User: The target is a universal stress protein from Lactococcus: MSNYKKVLVPLDGSENSYKALREAAEIARFNNDELFILTVQDDGSLYGHALPILKQNYTKASEMILQKALDIVKDILNPQTFVVVGSPKRQIVEFATEQKADLIVIGATGSNYFERMTLGSTTAYVVNHAPCHVTVVR
The starting binder is a nanobody: EVQLVESGGGLVQPGGSLRLSCAASGGTSSSNLMGWFRQAPGKEREFVAAIDRLLEITAYADSVKGRFTISADNSKNTAYLQMNSLKPEDTAVYYCAKGNDDYLADWGQGTLVTVSS

Predicted complex (target, then binder):
């Protein structure tokens, strides 16, 4: 009956990522799209050392990030949340490919301290490798 | 390529304090994870402390918990290790490390901390 568009928004807990979420929510609401909310979790393996305490803290942080996301988009019908473990840039592109996302909405991640920076490394990678359209939110 | 510059090492008496700094510059890694490792003569490099600078998550090795505090100043892209109640067992070369996008690390050159008995 209807053709749904799939809008993917990666979150890392930064204000820029939540700003991107708000823009993605408006797009999804206007177009009646599916909203996929993704956070990529570091596995706590720093330099080949797995640290159980660090991994547990990352899991808790991911839950809080996604709960805040759900609070922000509470007016959107049936948003879906996902946690994947790995490198943000690789996992965002892989997830978008696997889920056949039509649009990625991602924060610029530029540092306010360094006003001349335009894109963070994750965002730059996603723009260059995404299987779909990418909107960068400043 | 990221560059990590450690400072603050030196000679200190048992019970004393030192503050190590690690300034990061360059590079394009998206990782917020920075940490400290140390290597004593004849021993393997061991984990000391780590911080995720965005989420403010910290972790410490049991041997330093309660004595060392890791912190960061994101405006300076710098991590700090406040080392209190130092013991001769803390004598080591201390290496700053920053996570990269491939679950590997970029390492600093190391700074020597000597705690004389």
């Amino acid at each position: 009956m209807s053709n749904y568009k799939k809008v993917l928004v990666p979150l890392d807990g930064s204000e820029n990522s939540y700003k991107a979420l708000r823009e993605a929510a408006e797009i999804a609401r206007f177009n009646n799209d599916e909203l996929f909310i993704l956070t990529v979790q570091d596995d706590g393996s720093l330099y080949g050392h797995a640290l159980p305490i660090l991994k547990q803290n990352y899991t808790k942080a991911s839950e809080m990030i996604l709960q805040k996301a759900l609070d922000i988009v509470k007016d959107i019908l049936n948003p879906q949340t996902f946690v994947v473990v790995g490198s943000p840039k690789r996992q965002i592109v892989e997830f978008a490919t696997e889920q056949k996302a039509d649009l990625i909405v991602i924060g610029a991640t530029g540092s306010n301290y360094f006003e001349r920076m335009t894109l963070g490394s994750t965002t730059a990678y996603v723009v260059n490798h995404a299987p779909c359209h990418v909107t960068v939110v400043r | 390529e990221v560059q990590l510059v450690e400072s603050g090492g030196g000679l200190v008496q048992p019970g004393g304090s030192l503050r190590l700094s690690c300034a990061a510059s360059g590079g394009t890694s998206s990782s917020n994870l920075m940490g400290w490792f140390r290597q004593a003569p004849g021993k393997e490099r061991e984990f000391v402390a780590a911080i995720d600078r965005l989420l403010e998550i910290t972790a410490y090795a049991d041997s330093v918990k309660g004595r060392f505090t890791i912190s960061a100043d994101n405006s300076k892209n710098t991590a700090y290790l406040q080392m209190n109640s130092l013991k001769p067992e803390d004598t080591a070369v201390y290496y700053c490390a920053k996570g990269n996008d491939d679950y590997l690390a970029d390492w600093g050159q190391g700074t020597l901390v000597t705690v004389s008995s």

Model: Every structure and binding outcome discussed here is computed, not measured.

User: Numbering each chain sequentially, binder Leu54 in CDR2 rests against target Asp12 and Ser14. Assess whether Leu54→Asn damages binding.

Model: It doesn't; predicted binding is stable. Asn54 hydrogen-bonds to target Asp12's backbone and meets Ser111, but hydrogen bonds lost elsewhere may offset this. The template, meaning the best design so far, stays the same.

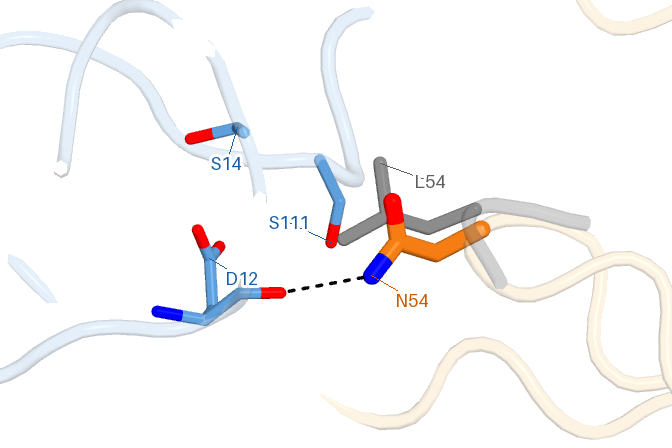
Leu54→Asn, with the old side chain gray, the new one orange, and target Asp12, Ser14 and Ser111 blue. Throughout, dashed lines are the polar contacts of just the one model drawn; some don't hold up in repeat predictions, and the text doesn't count them.

User: Binder Tyr103 in CDR3 lies against target Asp43, Gly86 and Ser87, hydrogen-bonding to the backbone of the latter two. Does Tyr103→Glu make a weaker binder?

Model: Yes, it is predicted to be weaker, so Tyr103 stays. Glutamate finds no lasting contact, probably because it lacks the ring that covers these target loops.

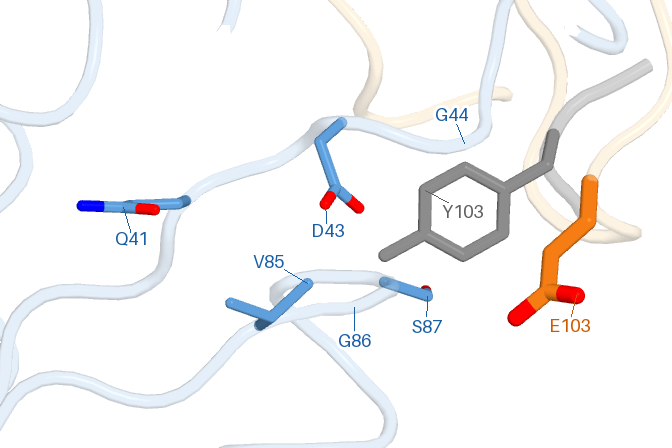
Tyr103→Glu beside target Asp43, Gly86 and Ser87.

User: True or false: Leu54→Phe, at the binder position touching target Asp12 and Ser14, would outperform the template.

Model: True, it is predicted to, and this candidate becomes the template. Phe54 sits against target Gly13, Ser14 and Ser111, while CDR1 gains contacts with target Asn112 and Met117. A broad ring may cover this loop surface better than leucine or asparagine.

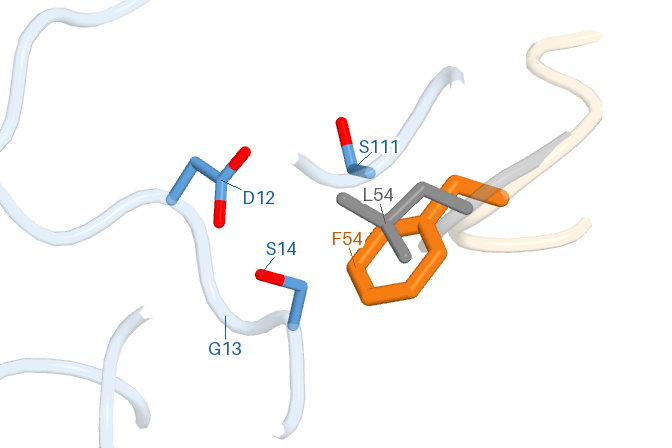
Leu54→Phe beside target Asp12, Gly13, Ser14 and Ser111.

User: Binder Gly99 in CDR3 only grazes target Leu46. Assess whether Gly99→Arg damages binding.

Model: It doesn't; modelled binding holds steady, and the template stands. Arg99 forms a salt bridge with target Asp42 and hydrogen-bonds to Ser45's backbone. However, binder Asp101 loses its salt bridge to target Lys89, which may cancel the gain.

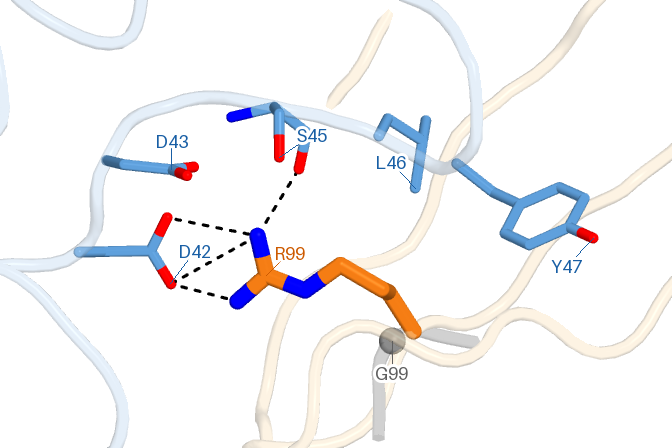
Gly99→Arg beside target Asp42, Ser45 and Leu46.

User: Binder Ser29 in CDR1 hydrogen-bonds through its backbone to target Asn112, and binder Asp52 in CDR2 hydrogen-bonds to target Tyr58. Do Ser29→His and Asp52→Trp together make a weaker binder?

Model: No, a stronger one by prediction, and both enter the template. The binder shifts, with His29 hydrogen-bonding to target Thr122 and Trp52 lying across target Leu54, Asn57, Tyr58 and Ala61. Burying a large ring against this helix plausibly helps, but neither substitution can be credited alone.

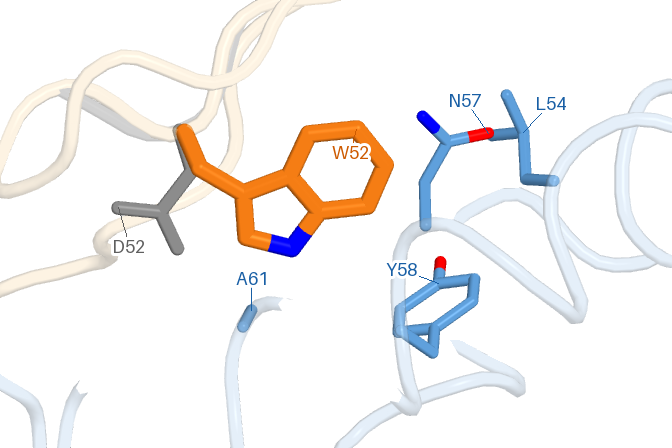
Asp52→Trp beside target Leu54, Asn57, Tyr58 and Ala61, with the old binder laid onto the new pose.

User: Binder Thr58 in CDR2 brushes target Asn57, and binder Asn100 in CDR3 brushes target Asp42 and Ser45. True or false: Thr58→Ser with Asn100→Pro would outperform the template.

Model: False, the pair is predicted to underperform and is dropped. Both positions remain peripheral, but the backbone hydrogen bond between binder Thr28 and target Ser121 disappears. Proline might constrain CDR3 unfavorably, though the two effects cannot be separated.

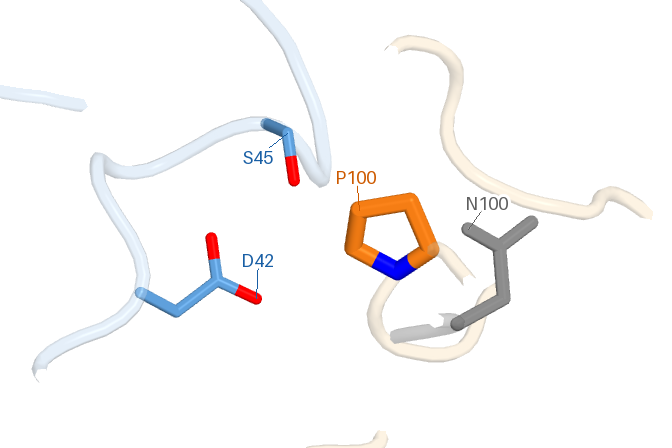
Asn100→Pro beside target Asp42 and Ser45.

User: Binder Leu104 in CDR3 scarcely reaches target Ser45. Assess whether Leu104→Lys damages binding.

Model: It doesn't; computed binding is stable, and the template keeps leucine. Lysine is just as loosely engaged, suggesting that this side chain contributes little.

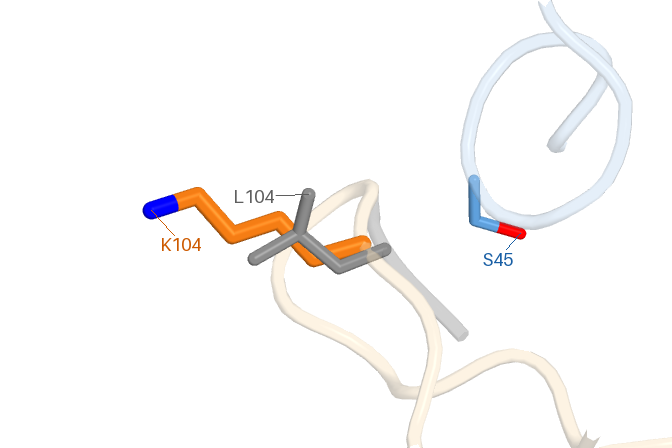
Leu104→Lys beside target Ser45.

User: Binder Ala50 in CDR2 skims target Leu54, while binder Asn100 skims target Asp42 and Ser45. Do Ala50→Val and Asn100→Lys make a weaker binder?

Model: Yes, far weaker in the prediction, so neither is kept. Val50 presses against target Leu54, and Lys100 stays marginal. Binder Asp101 loses its backbone hydrogen bond to target Ser87 and approaches the like-charged target Asp42, and binder Thr28 loses its bond to target Ser121. These indirect changes may explain the drop, without singling out either substitution.

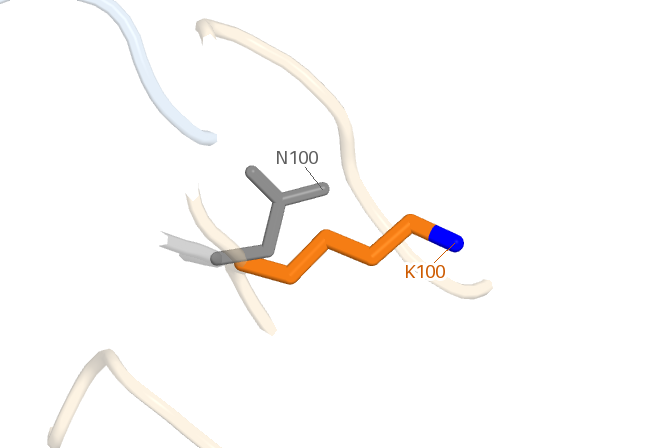
Asn100→Lys, with no target residue near enough to draw.

User: Binder Tyr103 now contacts target Asp42, Gly44, Gly86 and Ser87 and hydrogen-bonds to Asp43. True or false: Tyr103→Lys would outperform the template.

Model: False, it is expected to underperform, and tyrosine stays. Lysine makes only glancing contact with target Ser45, Leu46 and Ser87. Since both charges fare worse here, the ring's fit probably matters more than charge.

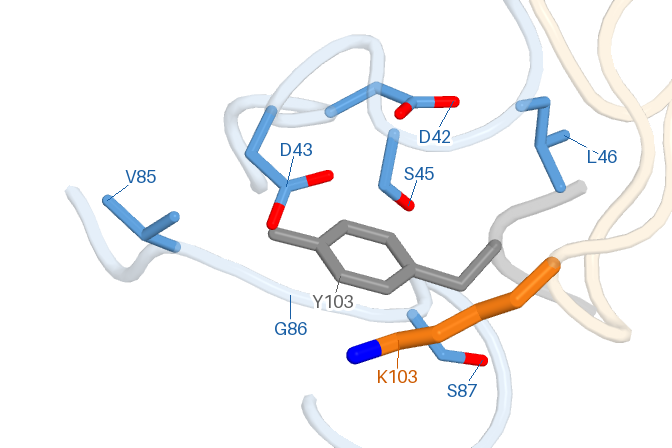
Tyr103→Lys beside target Asp42, Asp43, Ser45, Leu46 and Ser87.

User: Binder Ile57 in CDR2 lies along target helix residues Asn57, Lys60, Ala61 and Met64. Assess whether Ile57→Thr damages binding.

Model: It does; predicted binding suffers, and the candidate is set aside. Threonine only just reaches target Asn57 and Met64, so it is probably too small to cover this helix face.

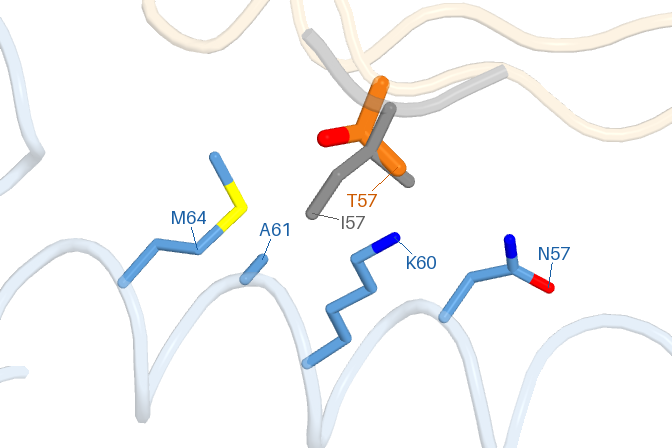
Ile57→Thr beside target Asn57, Lys60, Ala61 and Met64.

User: Binder Ser30 in CDR1 touches target Gly110 and Ser111, hydrogen-bonding to the latter's backbone. Does Ser30→Ile make a weaker binder?

Model: No, predicted binding is about the same, so the template is unchanged. Isoleucine gives up the hydrogen bond and leans on target Ser111 and Phe114, apparently an even trade.

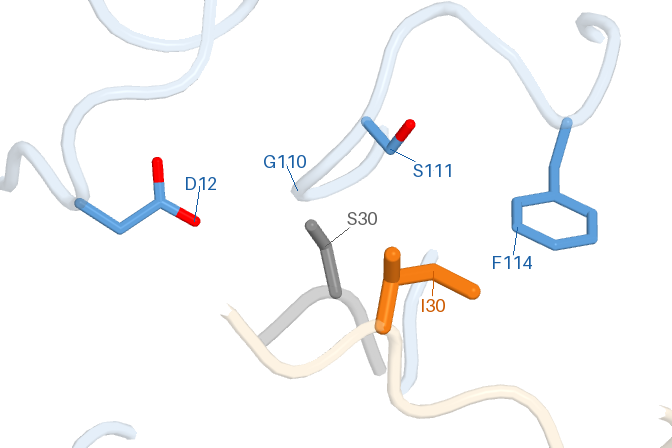
Ser30→Ile beside target Gly110, Ser111 and Phe114.

User: True or false: Ser30→Thr, at that same contact with target Gly110 and Ser111, would outperform the template.

Model: False, the two are predicted to tie, and serine stays. Threonine hydrogen-bonds to target Gly110's backbone and touches Ser111 and Tyr113. This target loop seems to accept polar and nonpolar partners alike.

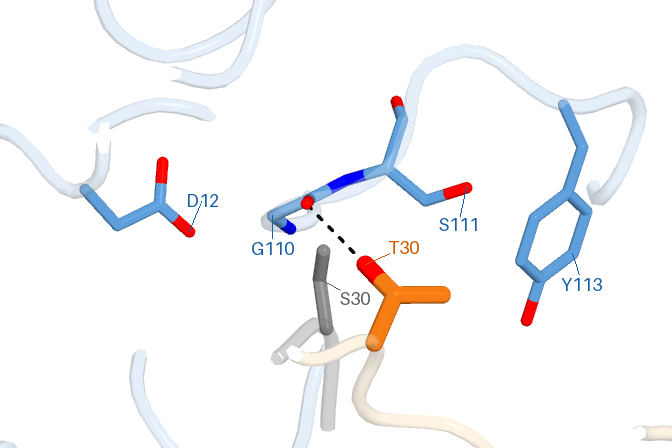
Ser30→Thr beside target Gly110, Ser111 and Tyr113.

User: Returning to binder Ile57, against target Asn57, Lys60, Ala61 and Met64, assess whether Ile57→Tyr damages binding.

Model: It doesn't; predicted binding improves, and Tyr57 joins the template. It keeps contact with target Asn57, Lys60 and Met64 and adds a hydrogen bond to that asparagine. A ring with a hydroxyl probably suits this partly polar helix face, offering reach that threonine lacks.

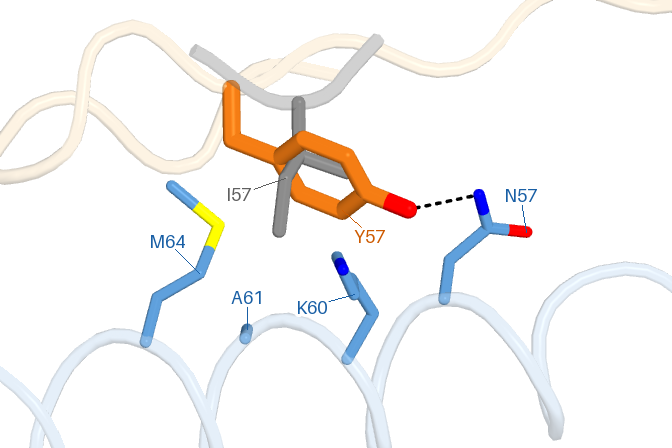
Ile57→Tyr beside target Asn57, Lys60, Ala61 and Met64.

User: Binder Gly99 and Ala105, both in CDR3, now lightly touch target Ser45. Do Gly99→Arg and Ala105→Ser make a weaker binder?

Model: No, modelled binding is essentially unchanged, and neither is adopted. Arg99 forms salt bridges with target Asp42 and Asp43, while Ser105 hardly engages. The binder shifts and its Thr28 loses the backbone bond to target Ser121, so losses elsewhere may again balance arginine's gains.

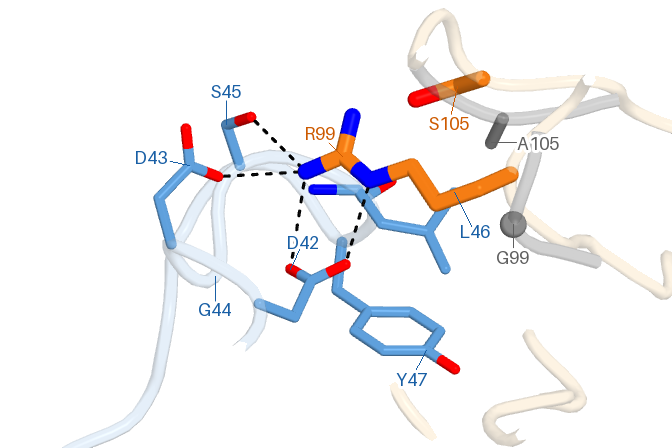
Gly99→Arg and Ala105→Ser beside target Asp42, Asp43, Ser45 and Leu46.

User: Binder Glu56 in CDR2 has no consistent target contact, and binder Ala105 grazes target Ser45. True or false: Glu56→Asp with Ala105→Ser would outperform the template.

Model: False, the prediction is a tie, so the template stands. Asp56 remains unengaged, while Ser105 hydrogen-bonds to the target backbone from Ser45 to Gly48. The contacts don't explain why this brings no gain.

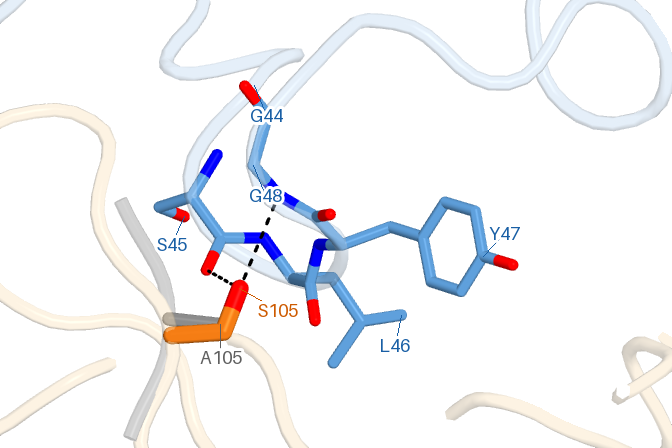
Ala105→Ser beside target Ser45, Leu46, Tyr47 and Gly48.

User: Binder Leu55 in CDR2 nestles against target Ala61, Met64 and Ile65. Assess whether Leu55→Ser damages binding.

Model: It does; predicted binding suffers greatly, and leucine stays. Serine keeps only target Met64, the binder shifts, and CDR1 loses hydrogen bonds to target Asp12 and Ser121. Leucine likely anchors the binder on this hydrophobic patch as a small polar residue cannot.

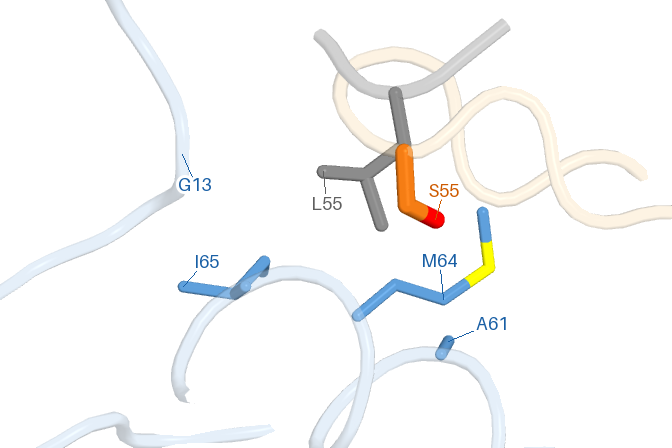
Leu55→Ser beside target Ala61, Met64 and Ile65.

User: Which design is best overall?

Model: The one carrying Ser29→His, Asp52→Trp, Leu54→Phe and Ile57→Tyr, which is predicted to bind far better than the starting nanobody: EVQLVESGGGLVQPGGSLRLSCAASGGTHSSNLMGWFRQAPGKEREFVAAIWRFLEYTAYADSVKGRFTISADNSKNTAYLQMNSLKPEDTAVYYCAKGNDDYLADWGQGTLVTVSS

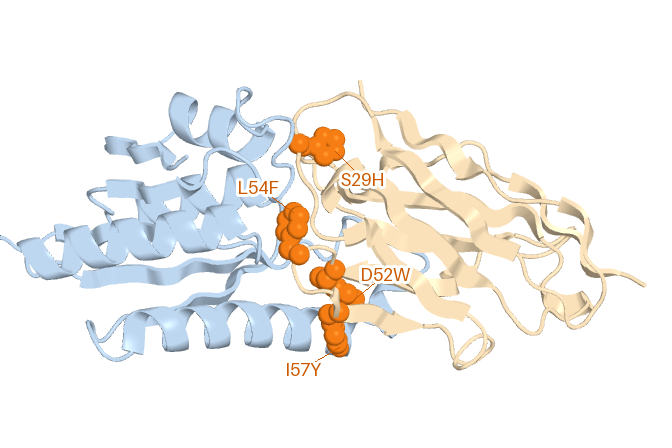
The final complex, with the target pale blue, the binder pale orange, and side chains that differ from the start as orange spheres.

User: What does this target want from a binder?

Model: The predictions favor large side chains in CDR2: hydrophobic Leu55 and hydrogen-bonding, aromatic Tyr57 on the target helix, and Phe54 on the loops around target Gly13 and Ser111. Binder Trp52 also covers the helix, though its benefit is seen only together with His29.

In CDR3, they favor aromatic Tyr103, and the modelled interface pairs acidic Asp101 with target Lys89 and Asp102 with target Lys89 and Arg90. The binder's framework residues Phe37 and Phe47 add nonpolar contact, and its Thr28 bonds backbone to backbone with target Ser121.

Binder positions 30, 99 and 104 tolerate the substitutions tried without predicted gain, even when new salt bridges form. The predictions disfavor small polar residues at 55 or 57, either charge at 103, and the pairings of Ser58 with Pro100 and Val50 with Lys100.